Designing a nanobody against a Rickettsia integrase

The target is a tyrosine-type recombinase/integrase from an unclassified Rickettsia.

Target sequence, possibly a single domain: MKVSNLKLVRTALKKRAAPQMQDFFLLLIHTAENLAPLLSMAWEDIDWRNKIWNIPGTKKEKSRSLFLTDEAMEILSRRKQKSNNQWVFPARSGSGHTVQPNPTLDKIIEETGLKHLTFDILSKAMEKLLESLRASIKIL

Starting nanobody, numbered sequentially rather than by an antibody scheme: QVQLQESGGGLVQPGGSLRLSCAASGSISDFYLTGWYRQPPGKQREWVATIYNSGKLEYADSVKGRFAISRDNAKNTVYLQMNDLKPEDTAVYYCNALSGRSDSWGQGTQVTVSS

Predicted structure:
């Protein structure tokens, strides 16, 4: 994904997405994680001192740990300030963590014209950008 | 687990000032952030102010310009200076620290703004 396309997505999020969905999509980009772990992210899984997200295992996947960017940590700390729930992204009815990001993705596609945009593309955007910058390294 | 102890609450007239202290049992330089929250009578707890390890400060809109958060790393203490106090500032004030995998809370200190 090009830098210019990522800027378009960020602008579209501010214009078309509810605040919780803006935070969710930005975390998807900055964590490079799959949708399911992010939807079920819990406060107890965050190591604030070491900036680590400890992702619980499932029957099919072992547990793992992920270093969080400063941007991810800022999003999380601001959400924590307003939170009275165990979930980072609580369901609107208060029945767990169910968040429906698909309607927001559709709005972003409509707003940006990026017709091939998927959750997988968004979650890998920072990783691909960093690879591109390293391939064309100049002194910065 | 870090232990937190608030002090400095009390009864004050409208327009008055109080300074709250939050003393920590461990080094506050190891915290990601320290925050102040308050719970008014019969209401949910609400965020008031935050100081990050970096020194960055954030305030709730309702207290901007009247409250100031600060810290003294040598004393392991975070402060909340509250000026121009109003009756709606009446609450139990709690400090909170984010360090490691859990957050820590003090027991709270009562602030009452009344004539």
């Amino acid at each position: 994904m090009k830098v210019s396309n990522l800027k378009l997505v960020r602008t579209a999020l501010k214009k078309r997405a509810a605040p919780q969905m803006q935070d969710f999509f930005l975390l998807l980009i900055h964590t490079a994680e799959n949708l399911a772990p992010l939807l079920s992210m819990a406060w107890e899984d965050i190591d604030w001192r070491n900036k680590i997200w400890n992702i619980p295992g499932t029957k099919k996947e072992k547990s793992r740990s992920l270093f969080l960017t400063d941007e991810a940590m800022e999003i999380l700390s601001r959400r924590k300030q307003k939170s009275n729930n165990q979930w980072v992204f609580p369901a609107r009815s208060g029945s767990g963590h169910t968040v429906q990001p698909n309607p927001t993705l559709d709005k972003i596609i409509e707003e940006t014209g990026l017709k091939h945009l998927t959750f997988d593309i968004l979650s890998k955007a920072m990783e691909k950008l960093l690879e591109s910058l390293r391939a064309s390294i100049k002194i910065l | 687990q870090v232990q937190l102890q608030e002090s400095g609450g009390g009864l004050v007239q409208p327009g008055g000032s109080l300074r709250l202290s939050c003393a920590a049992s461990g080094s506050i330089s190891d915290f990601y952030l320290t925050g102040w929250y308050r719970q008014p009578p019969g209401k949910q707890r609400e965020w008031v102010a935050t100081i990050y390890n970096s020194g960055k400060l954030e305030y709730a809109d309702s207290v901007k310009g009247r409250f100031a958060i600060s810290r003294d790393n040598a004393k392991n203490t975070v402060y909340l200076q509250m000026n121009d106090l109003k009756p709606e500032d009446t609450a139990v004030y709690y400090c909170n620290a984010l360090s490691g995998r859990s957050d820590s809370w003090g027991q709270g200190t009562q602030v009452t703004v009344s004539s």

Every structure and outcome here is a model's prediction, and none has been measured.

1. Is it true that the binder swap K56->Y impairs recognition? No, predicted recognition stays about the same. In CDR2, K56 sits near target R78, one positive charge beside another. Tyrosine removes that pairing but finds no lasting contact of its own, which suggests that the repulsion costs little. The starting design remains the incumbent, our best so far.

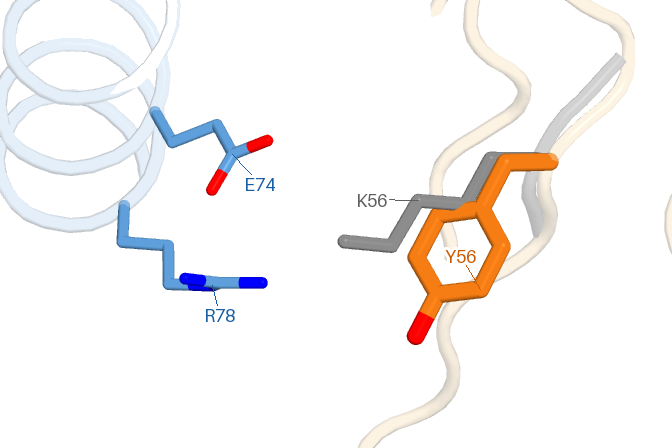
K56->Y is shown near target E74 and R78, with the old side chain gray, the new one orange and target residues blue. In every panel, a dashed line is a polar contact in that particular model; the text counts only contacts that most of the models share.

2. Should T50->N/Y52->L/E58->D go into affinity maturation? No, it is predicted to undermine binding badly. In the incumbent's CDR2, T50 and E58 hydrogen-bond to target Q81, Y52 hydrogen-bonds to target S77, and E58 forms a salt bridge with target R78. The model cannot place the mutant reliably. Leucine has no hydroxyl and aspartate has less reach than glutamate, so this polar grip on the target helix may fail, though no single swap can be blamed.

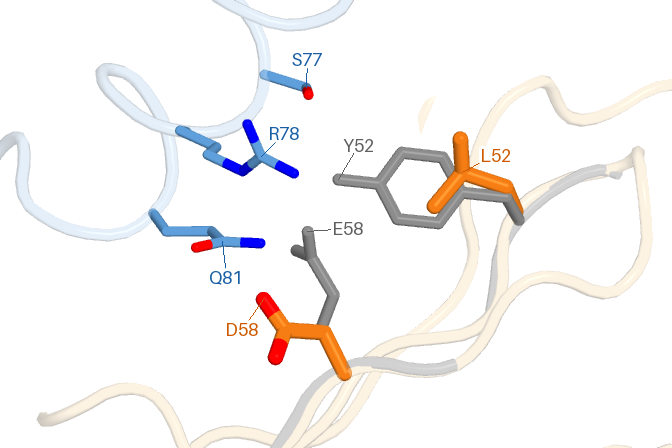
E58->D and Y52->L are overlaid on the earlier pose, beside target S77, R78 and Q81.

3. What should we expect of D30->Y/L98->E/R101->N? Binding is likely to be greatly impaired. Binder D30 only grazes target R49, but in CDR3, L98 rests against target W48 and K80, and R101 against target D47. No dependable pose emerges after the swaps. Putting a carboxylate where leucine covers a tryptophan is plausibly costly, even with a lysine nearby, but the other swaps may contribute.

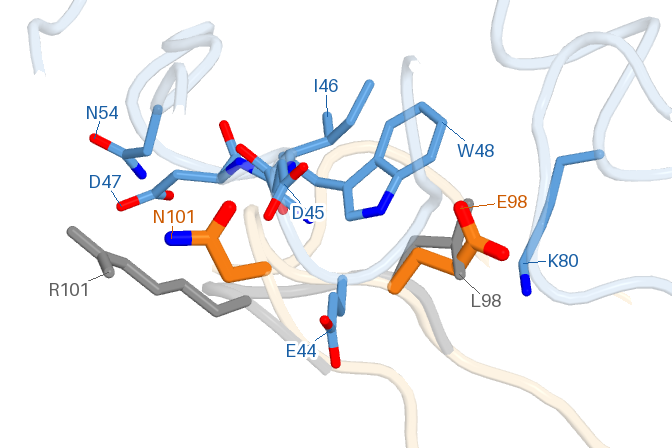
R101->N and L98->E are overlaid on the earlier pose, around target D47, W48 and K80.

4. Would D30->I/G100->R/R101->M hurt how the binder sticks? Yes, it is predicted to hurt a great deal. Binder G100 makes a backbone-to-backbone hydrogen bond with target W48, a close approach that glycine suits and bulky arginine may obstruct. The mutant also replaces the side chains that meet target R49 and D47, and its placement is too uncertain to separate these effects.

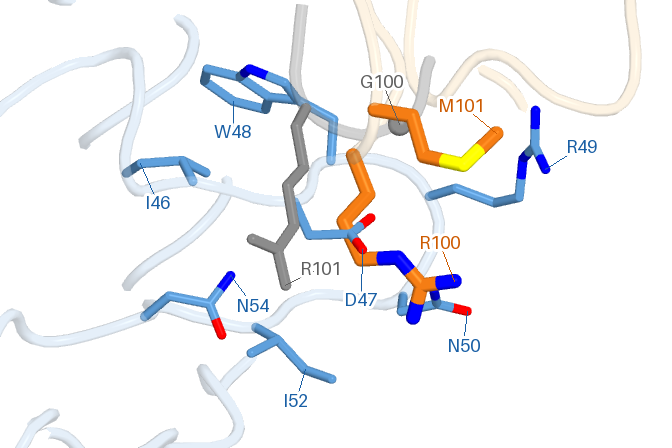
G100->R and R101->M are set on the earlier pose, near target D47, W48 and R49.

5. How does T50->L alone affect recognition? Predicted recognition suffers severely. The small, polar binder T50 hydrogen-bonds to target Q81, and with leucine there the model finds no convincing complex. Leucine cannot make that bond and needs more room, so lost polarity, crowding or both could be responsible. We keep threonine.

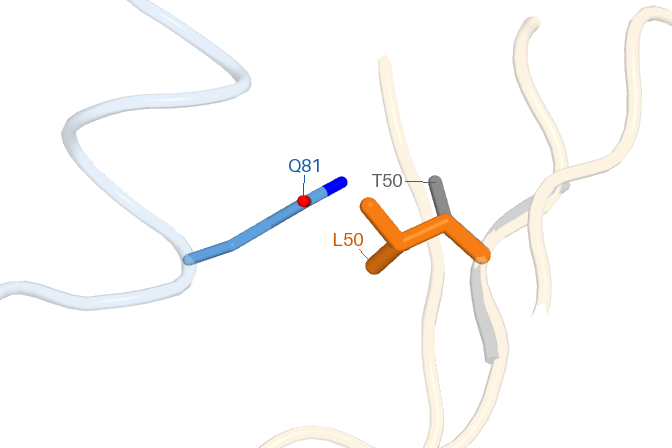
T50->L is set on the earlier pose, next to target Q81.

6. Does D30->V/L98->A/G100->A compromise binding? Yes, heavily, in the prediction. Alanine at binder position 98 offers much less surface to target W48 and K80, while alanine at 100 adds a methyl group where the two backbones meet. Either could matter, as could the swap beside target R49, but there is no trustworthy pose to tell us. The starting design is still the incumbent.

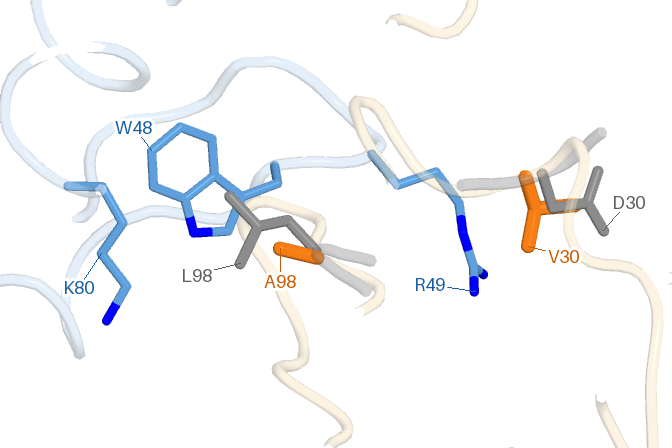
D30->V and L98->A are overlaid on the earlier pose, with target W48, R49 and K80.

7. Suppose someone claims that Y32->A/L33->Y/D103->E impairs recognition. Is that so? No, recognition is predicted to improve. In CDR1, L33 hardly reaches target S77, whereas Y33 lies along S77, K80 and Q81 of the target helix. Binder Y32 contacts target W48, K51 and M73, of which alanine keeps only W48, and binder E103 does not retain the salt bridge from D103 to target K80. Elsewhere, binder Y52 trades its hydrogen bond to target S77 for packing against R78, binder E58 trades its hydrogen bond to target Q81 for a salt bridge with K82, and binder R101 leaves target D47. The new ring on the helix may outweigh the losses, although the gain belongs to the three swaps together. All three enter the new incumbent.

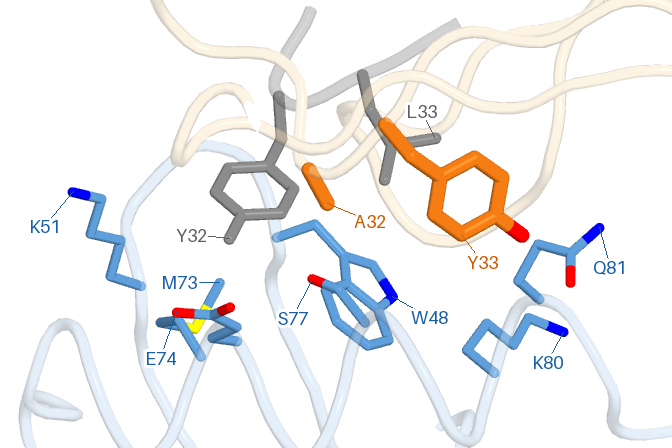
Y32->A and L33->Y are shown with target W48, M73, S77, K80 and Q81.

8. Is Y33->R/T50->V/R101->M worth carrying forward? No, it seems to undermine modelled binding severely. Arginine would bring a positive charge toward target K80, where binder Y33 now packs. Valine resembles binder T50 in shape but lacks the hydroxyl for target Q81. Methionine cannot reproduce the hydrogen bond that binder R101 now gives to the backbone of target E44. With no settled pose, each explanation remains a possibility.

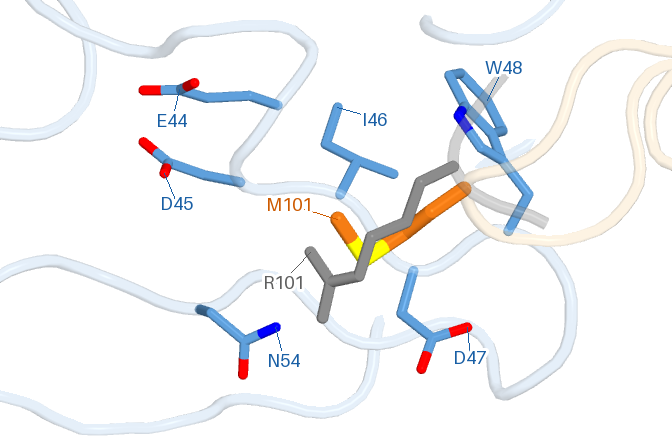
R101->M is placed on the earlier pose, near target E44, D47 and W48.

9. Where would Y33->S/K56->Y/L98->F stand against the incumbent? Its expected binding is far poorer. Serine is too small to span target S77, K80 and Q81 as binder Y33 does, and phenylalanine changes the shape presented to target W48 and K80. Binder K56 only brushes target E74, and its swap was neutral earlier, so the other two are likelier suspects. The model gives no reliable arrangement in which to check this.

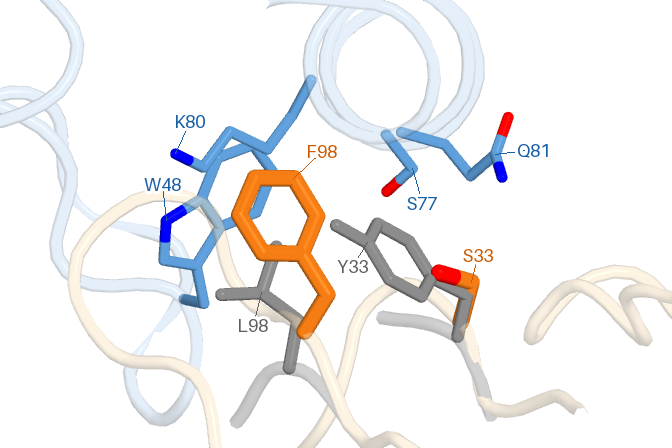
L98->F and Y33->S are placed on the earlier pose, against target W48, S77, K80 and Q81.

10. Would S54->Y weaken the binder's hold? No, it is predicted to help. In CDR2, S54 scarcely meets target E74, while tyrosine reaches far enough to pack against it. The larger side chain probably helps by covering more of the helix. Since this swap comes alone, it earns the credit, and Y54 joins the incumbent.

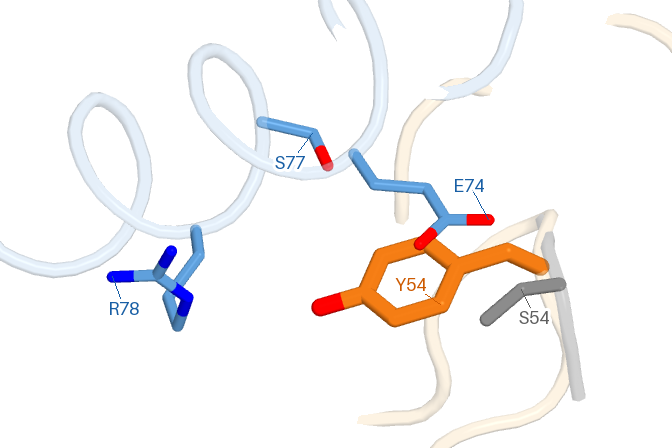
S54->Y is shown beside target E74, S77 and R78.

11. What does L98->F do to recognition on its own? Computed recognition suffers greatly. Binder L98 fits against target W48 and K80, and the phenylalanine mutant has no credible docking. Both side chains are hydrophobic, so the difficulty may lie in fitting a larger, flat ring among this incumbent's particular neighbours. Leucine stays.

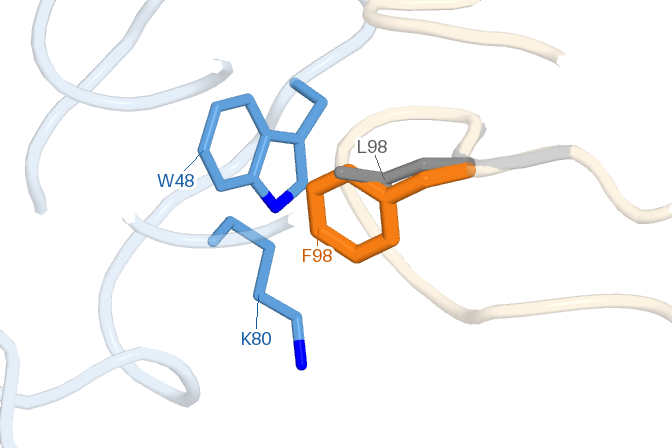
L98->F is overlaid on the earlier pose, by target W48 and K80.

12. Does R101->N compromise binding relative to the incumbent? Yes, the predicted loss is large. Binder R101 extends to the backbone of target E44 and hydrogen-bonds there. Asparagine is probably too short to do so, and the model cannot settle on a binding position. In this incumbent, the arginine may help hold CDR3 in place.

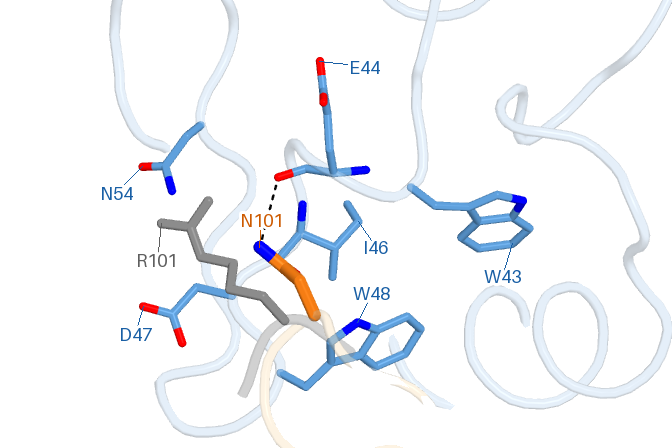
R101->N is shown near target E44, D47 and W48.

13. True or false: A32->R/Y33->F/G100->S impairs recognition? True, and by a wide predicted margin. In the incumbent, A32 and G100 meet target W48, and Y33 lies on the helix. The mutant docks differently: its R32 hydrogen-bonds to the backbone of target H30, its F33 contacts target M126 and L130, and its S100 hydrogen-bonds to target R10 and H30. These contacts lie at another site, which suggests that the swaps spoil the original fit. None is kept.

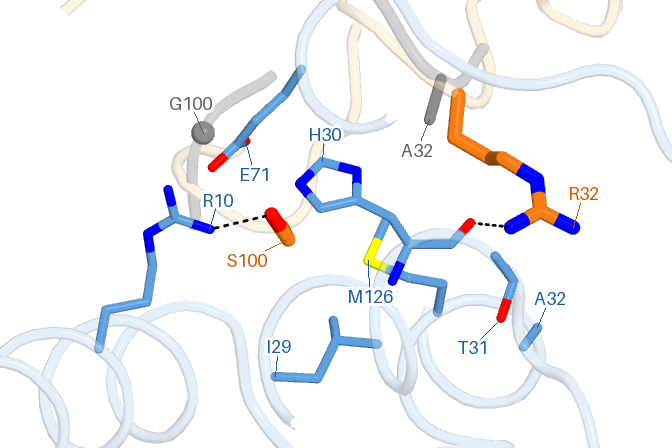
G100->S and A32->R are shown near target R10, H30 and M126, with the old binder laid onto the new pose.

14. Should A32->Y/L98->F/R101->N be taken into affinity maturation? Yes, it is predicted to boost binding. Where binder A32 simply touches target W48, Y32 packs against W48 and M73 and hydrogen-bonds to the W48 backbone. Binder F98 takes over leucine's contacts with target W48 and K80, while binder N101 has no stable partner in place of target E44. Binder Y54 and K56 gain packing against target R78, and binder G100 loses its backbone bond to target W48. Two of these swaps were each very damaging alone. Perhaps Y32 anchors the binder at W48 in a way that lets CDR3 sit differently, but A32->Y is not tested alone, so the credit goes to the combination. It becomes the incumbent.

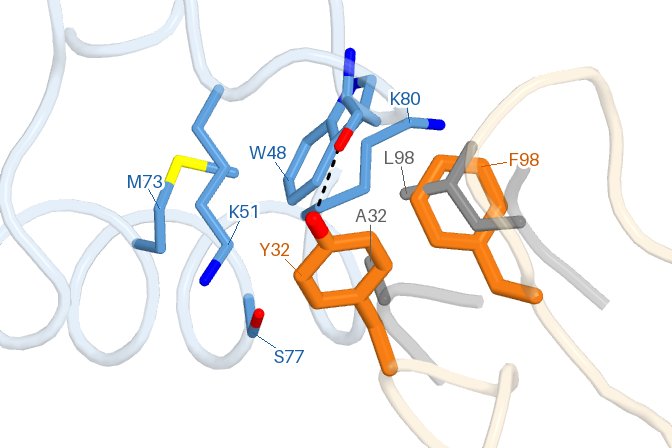
A32->Y and L98->F are shown with target W48, M73 and K80.

15. What binding outcome do you expect from Y32->K/F98->Q/G100->Y? It is likely to be far worse than the incumbent's. Both binder rings that contact target W48 give way to flexible, polar side chains, and a bulky ring replaces binder G100, which now only skims that tryptophan. The model yields no reliable complex. Lost aromatic packing is a reasonable explanation, though crowding at position 100 could contribute.

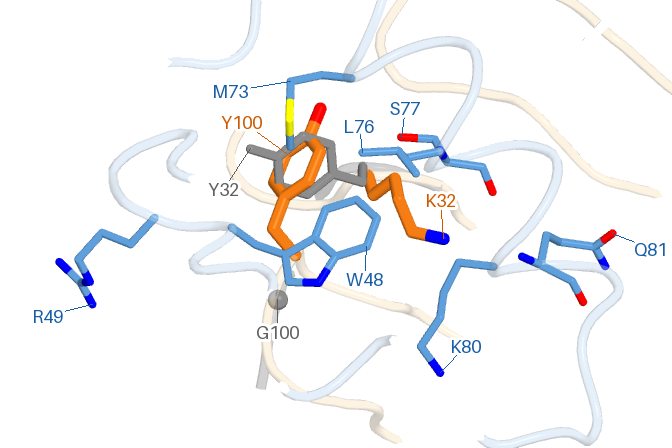
Y32->K and G100->Y are overlaid on the earlier pose, near target W48, R49, M73 and K80.

The best design overall is mutant 14, which differs from the start by L33->Y/S54->Y/L98->F/R101->N/D103->E, with position 32 back at tyrosine. Its predicted binding is far better than the starting design's, and the model is moderately confident of its interface.

Final sequence: QVQLQESGGGLVQPGGSLRLSCAASGSISDFYYTGWYRQPPGKQREWVATIYNYGKLEYADSVKGRFAISRDNAKNTVYLQMNDLKPEDTAVYYCNAFSGNSESWGQGTQVTVSS

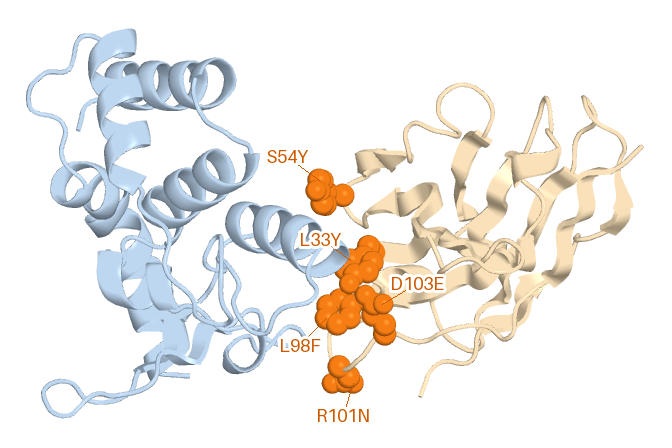
The whole final complex is shown with the target pale blue, the binder pale orange and the side chains that differ from the start as orange spheres.

So what does this target want from a binder? The predictions favor aromatic cover over the target's loop residue W48 and its helical surface from M73 to K82. At W48, they favor binder Y32 and F98 together, in the company of N101. Along the helix, they favor binder Y33 against target S77, K80 and Q81, and binder Y54 against target E74 and R78.

They also favor keeping the polar contacts among those rings. Binder position 50 appears to need a small hydrogen-bonding side chain for target Q81, which also bonds to Y37 of the binder's framework. Target K82 takes a hydrogen bond from binder Y52 and a salt bridge from binder E58. Binder position 56 looks more tolerant, and the salt bridge from position 103 appears dispensable in the improved designs.

The predictions argue against leucine at binder position 50, and against combinations that put small or polar residues at 98, remove the ring at 33 or replace G100, although those swaps are only seen in groups. Above all, they favor judging CDR1 and CDR3 together, since F98 and N101 each fare badly beside A32, yet both belong to the best design when combined with Y32.